# Minibinder design against a Bacilli DDE-type integrase

The target is a DDE-type integrase/transposase/recombinase from Bacilli, possibly a single domain of the full protein.

Target sequence: MPYKVFLTDITYLPYGSGQWAYLSAVKDGATGEIVAHHFSTSLKINLVYETLDKLNDVIKDMPLMDRYIHSDQGVHYTYPVFQEKVKDMGLFQSMSRRRNC

Starting minibinder, 70 residues: MRTLTEEDLAKIFALILRGKQTDDDEEIREIIKEIIRIARESGVDLTDRLIPLFGIDREEAEALVKEVAQ

The predicted pose of the binder on its target:
């Protein structure tokens, strides 16, 4: 079912001289469409917070239903500010266990 | 000293986003090769990042690098 389960992660890309850029993305688990994204050269909370704001713009006018956002155990997804934003958007948060291989 | 420009970063991230939205192996191969081309022009080797990003193994990543170099 589209717009029910979202998958989110951060892609890390080295761009030279010991520096990194980051892409935060949210994918619809049913369709595979990227429904929100944001990139930055800073790995601070705004990277994922801005991504959530864009996701909210996609879903805020949709009918109320239980919706979920799933990620790995990345540190950004454990910050209280992130978790409060997820809750305020009406999303249930889940995180997978560390990959076994 | 070579680094990716902001323009190249934007191009590479756009390609990564396209890759996340397709299951077409040939489209994914072309996306990876284009990322390699952009990085090569700046003297940056992204092979170790491309492996987990696209779920390929090292042998396939190295073959794609060779295809671009030819």
């Amino acid at each position: 079912m589209p717009y029910k389960v979202f998958l989110t992660d951060i892609t890390y890309l080295p761009y030279g001289s010991g520096q990194w850029a980051y892409l935060s993305a949210v994918k619809d688990g049913a369709t595979g469409e990227i429904v929100a994204h944001h990139f930055s050269t800073s790995l601070k909370i705004n990277l994922v917070y801005e991504t959530l704001d864009k996701l909210n713009d996609v879903i805020k006018d949709m009918p109320l239903m239980d919706r979920y956002i799933h990620s790995d155990q990345g540190v950004h997804y454990t910050y209280p500010v992130f978790q409060e934003k997820v809750k305020d958007m009406g999303l249930f948060q889940s995180m997978s266990r560390r990959r076994n291989c | 000293m070579r680094t990716l420009t902001e323009e190249d970063l934007a191009k590479i991230f756009a390609l990564i986003l396209r890759g996340k939205q397709t299951d077409d192996d040939e489209e994914i191969r072309e996306i990876i090769k284009e990322i390699i081309r952009i990085a090569r022009e700046s003297g940056v080797d992204l092979t170790d990042r491309l492996i987990p990003l696209f779920g390929i193994d090292r042998e396939e990543a190295e073959a794609l690098v060779k295809e671009v170099a030819q």

The site lies mostly on the target's strands. It combines hydrophobic residues such as L13, Y15, A21, L23 and F39 with polar ones such as D9, T11 and H37, and extends to a loop carrying G32, E33 and I34.

All structures and binding effects here are computed predictions, which only experiments could confirm. Each trial makes one mutation in the baseline, the best binder design so far.

## Helix 1 and the loops

Trial 1 makes Q21E in helix 1, where the glutamine rests against target E33 and I34 and hydrogen-bonds to the I34 backbone. By the model, binding is about as likely as before, and the baseline stays. Glutamate keeps the same contacts, so its similar shape seems to be enough.

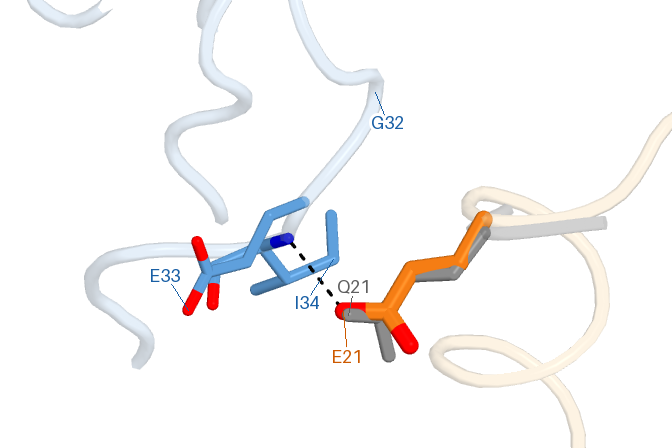
Q21E beside target G32, E33 and I34, with the old side chain gray, the new one orange and target residues blue. Each close-up shows one of several predicted models, with close polar atoms joined by dashes; the discussion ignores those that don't recur across predictions.

Trial 2, L46F, enlarges a loop leucine that touches target L13 and P14. The model finds this variant less likely to bind. Phenylalanine keeps only target L13, while binder I12 loses that residue and binder L53 loses target T11. The ring probably fits poorly and displaces its neighbours.

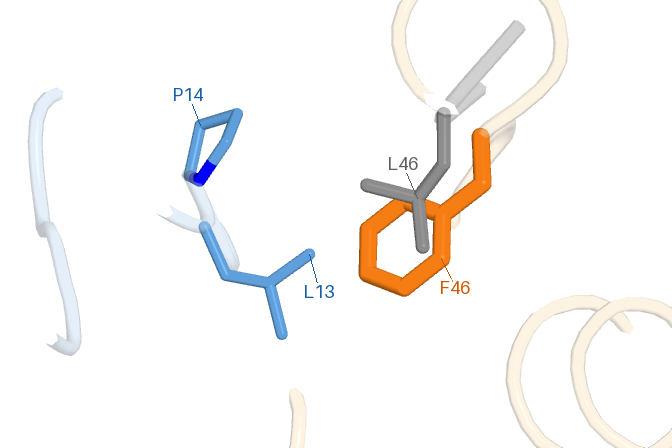
L46F with target L13 and P14.

In trial 3, F13Y adds a hydroxyl to a helix 1 ring that sits among target L13, A21, Y22, L23 and F39. Binding becomes far less likely, by the model. Tyrosine keeps target L23 and F39 and hydrogen-bonds to H37 and the F39 backbone, but leaves L13, A21 and Y22. Binder A10 also loses target F39. Satisfying the hydroxyl appears to pull the ring out of its hydrophobic seat.

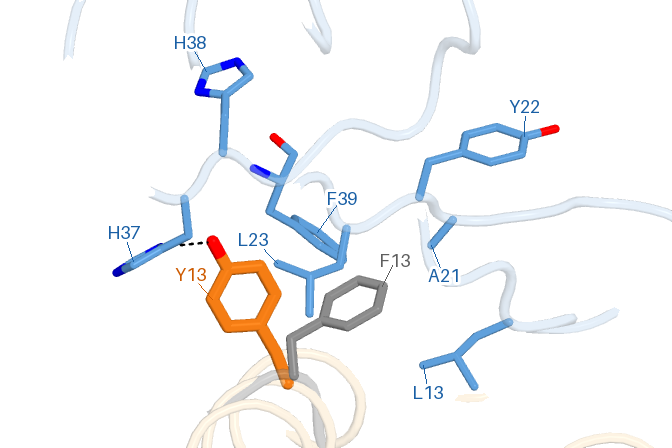
F13Y among target L13, A21, Y22, L23, H37 and F39.

Trial 4, K20Y, replaces a helix 1 lysine that forms a salt bridge with target D9 and leans on I34. The predicted chance of binding is essentially unchanged, so lysine stays. Tyrosine retains target I34 and hydrogen-bonds to T11, which may offset the lost salt bridge.

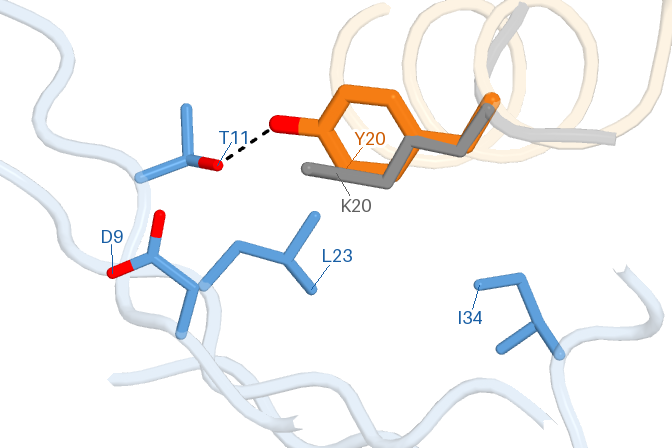
K20Y with target D9, T11, L23 and I34.

Trial 5, F13W, puts a larger ring in place of the phenylalanine lying on target L13, A21, Y22, L23 and F39. This design is less likely to bind, by the model. Tryptophan keeps those partners and adds T11, and binder I16 gains target L13. However, binder A10 and I12 lose target F39 and L13, respectively, suggesting that the bulk shifts the helix.

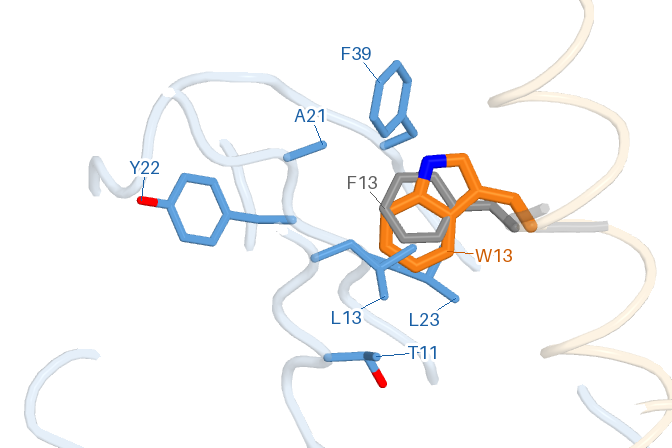
F13W among target T11, L13, A21, Y22, L23 and F39.

Trial 6 makes I16L at a helix 1 position that only grazes target T11 and L23. The model rates binding as less likely. Leucine grazes the same residues, so the contacts do not explain the result.

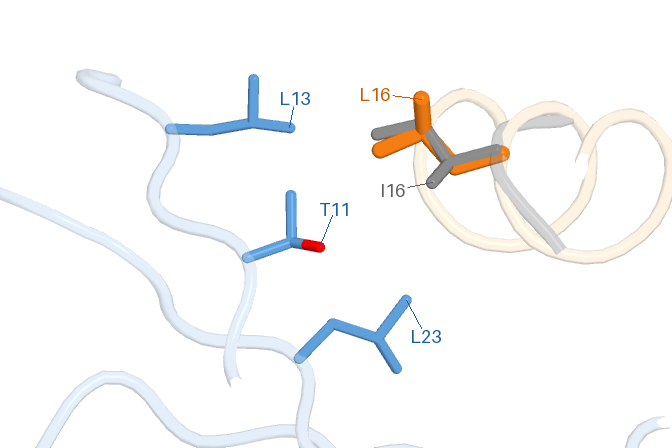
I16L near target T11, L13 and L23.

Trial 7, L4F, changes a leucine in the N-terminal loop that lies against target Y15 and shares a backbone hydrogen bond with it. The variant is about equally likely to bind in the model and is not kept. Both interactions survive, and the larger side chain apparently adds little.

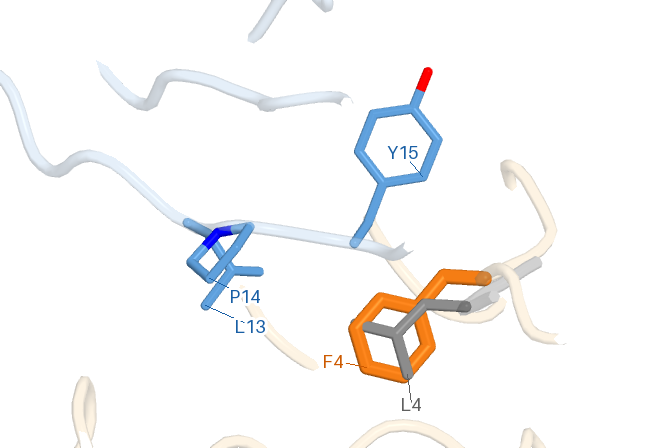
L4F beside target L13, P14 and Y15.

In trial 8, L17T replaces the helix 1 leucine that meets target L23, I34 and H37. By the model, the mutant is far less likely to bind. No reliable bound arrangement emerges, so its contacts cannot be described. A short, polar threonine plausibly fails to cover the surface that leucine fills, and it also favors helices less.

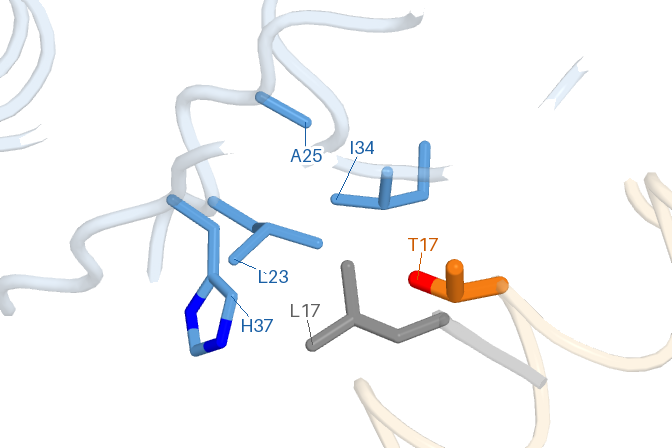
L17T with target L23, A25, I34 and H37.

## Helix 3 and the target strand around P14

Trial 9 makes R49F in helix 3, where arginine touches target P14 and W20. The model finds the mutant more likely to bind, and it becomes the baseline. Phenylalanine gives up W20 and lies along target T11, Y12, L13 and P14. Elsewhere, binder T3 loses target G16, binder L4 loses its backbone bond to target Y15, and binder I12 loses target L13. Covering the strand with a flat, uncharged ring seems to outweigh these losses.

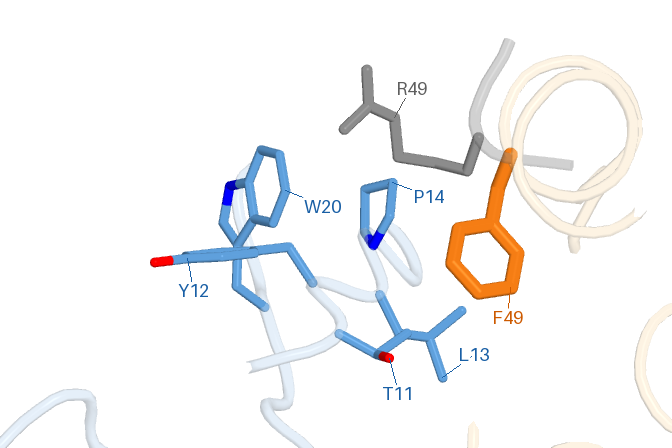
R49F with target T11, Y12, L13, P14 and W20.

## The hydrophobic face of helix 1

Trial 10 adds L9I to the R49F baseline, changing a leucine in contact with target Y15 and A21. Binding is neither clearly more nor less likely by the model, and leucine stays. Isoleucine also reaches target L13 and F39. Binder T3 and L4 gain hydrogen bonds to the target Y15 backbone, and binder I12 regains target L13, yet these extra contacts bring no evident benefit.

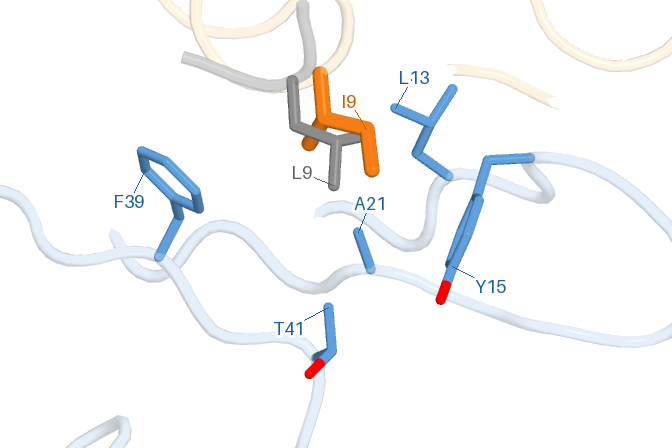
L9I among target L13, Y15, A21, F39 and T41.

Trial 11, F13L, removes the ring that spans target L13, A21, Y22, L23 and F39. The result is far less likely to bind, according to the model. The new leucine misses target A21 and Y22, and binder A10 loses target F39, although binder T3, L4 and L9 gain contacts. Leucine is probably too small, and not flat enough, to fill this space.

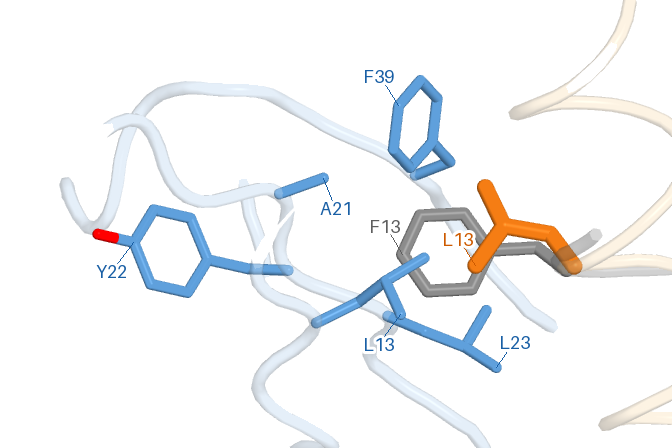
F13L among target L13, A21, Y22, L23 and F39.

Trial 12 makes I16S, where the baseline isoleucine just brushes target L23. The modelled likelihood of binding falls sharply. Serine makes no lasting contact with the target. Binder K20 loses target D9 and I34, and binder L46 loses target L13, while binder F49 and L53 pick up target Y15 and L13, respectively. Such scattered changes suggest that isoleucine helps hold the binder's interface in shape.

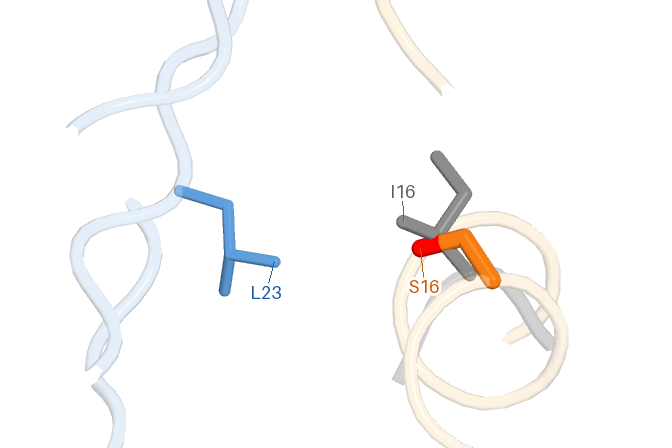
I16S near target L23.

## Loops and helices around the hydrophobic patch

Trial 13, T3S, removes a methyl group from a loop threonine in faint contact with target Y15 and Q19. The model makes this design less likely to bind. Serine gains a hydrogen bond to target Q19, so the contacts offer no clear reason for the decline.

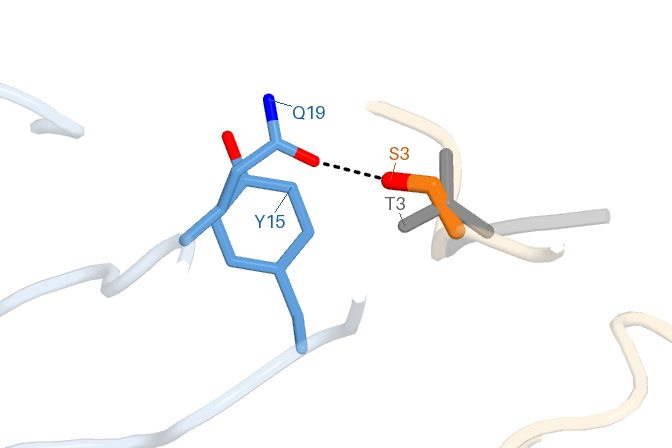
T3S beside target Y15 and Q19.

In trial 14, L46P replaces the loop leucine, which in this baseline rests on target L13. Binding is much less likely, by the model. Proline has no consistent target partner, binder F49 loses target T11 and Y12, and binder A10 loses target F39. Binder T3, L4 and I12 recover their starting contacts. Proline's constrained backbone may reshape the loop and shift the nearby F49 ring.

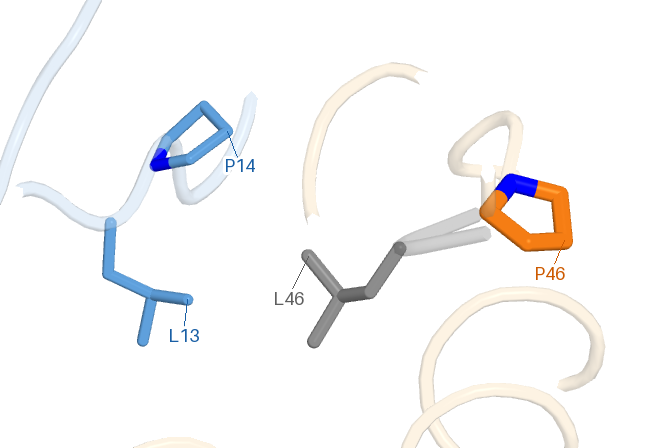
L46P with target L13 and P14.

Trial 15, Q21R, changes the helix 1 glutamine that contacts target E33 and I34 and bonds to the I34 backbone. The model judges the mutant far less likely to bind. Arginine still touches target I34 but loses the hydrogen bond and the E33 contact, despite its complementary charge. Since glutamate is tolerated here, length and shape seem to matter more than charge pairing.

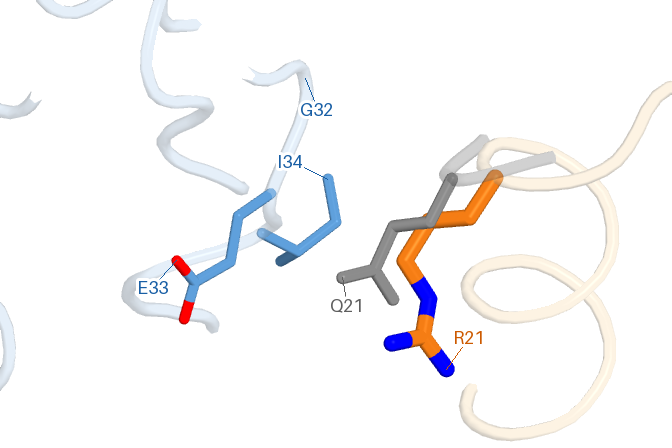
Q21R beside target G32, E33 and I34.

Trial 16 makes L53Q in helix 3, where leucine only skims target T11. This variant is more likely to bind, by the model, and becomes the baseline. Glutamine's contact with T11 is just as faint, so the contacts do not account for the gain. A polar side chain may simply suit a position that the target leaves largely uncovered.

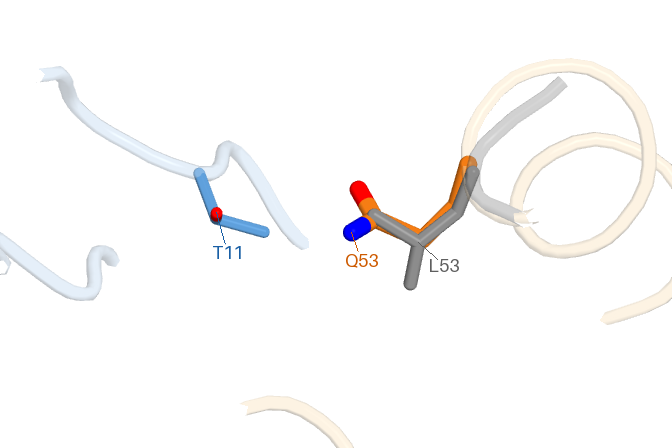
L53Q near target T11.

## The whole interface

The best design carries R49F and L53Q, and by the model it is far more likely to bind than the starting design. Its interface is predicted with confidence.

Final sequence: MRTLTEEDLAKIFALILRGKQTDDDEEIREIIKEIIRIARESGVDLTDFLIPQFGIDREEAEALVKEVAQ

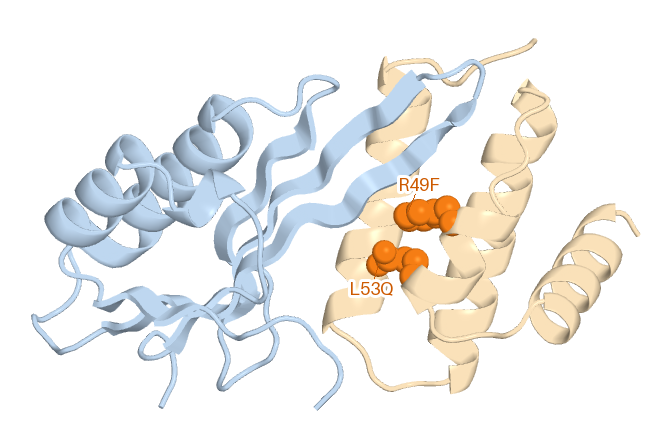
The final complex, with the target pale blue, the binder pale orange and the side chains changed by R49F and L53Q as orange spheres.

The predictions favor a binder that lays closely fitted hydrophobic side chains across the target's strands. In helix 1, position 13 prefers phenylalanine on the patch formed by target L13, A21, Y22, L23 and F39, and position 17 prefers leucine to threonine against target L23, I34 and H37. Binder I16 matters despite its light contact. Along target T11 to P14, the model favors binder L46 and the aromatic F49, with a polar Q53 nearby.

At the target's E33 and I34 loop, binder position 21 does best with glutamine or glutamate. Other binder positions allow some choice: lysine or tyrosine at 20, leucine or phenylalanine at 4, and leucine or isoleucine at 9.

The predictions argue against enlarging, shrinking or hydroxylating binder F13, and against serine at 3, leucine or serine at 16, threonine at 17, arginine at 21, and phenylalanine or proline at 46. They favor preserving the fit of the hydrophobic face over adding contacts or hydrogen bonds for their own sake.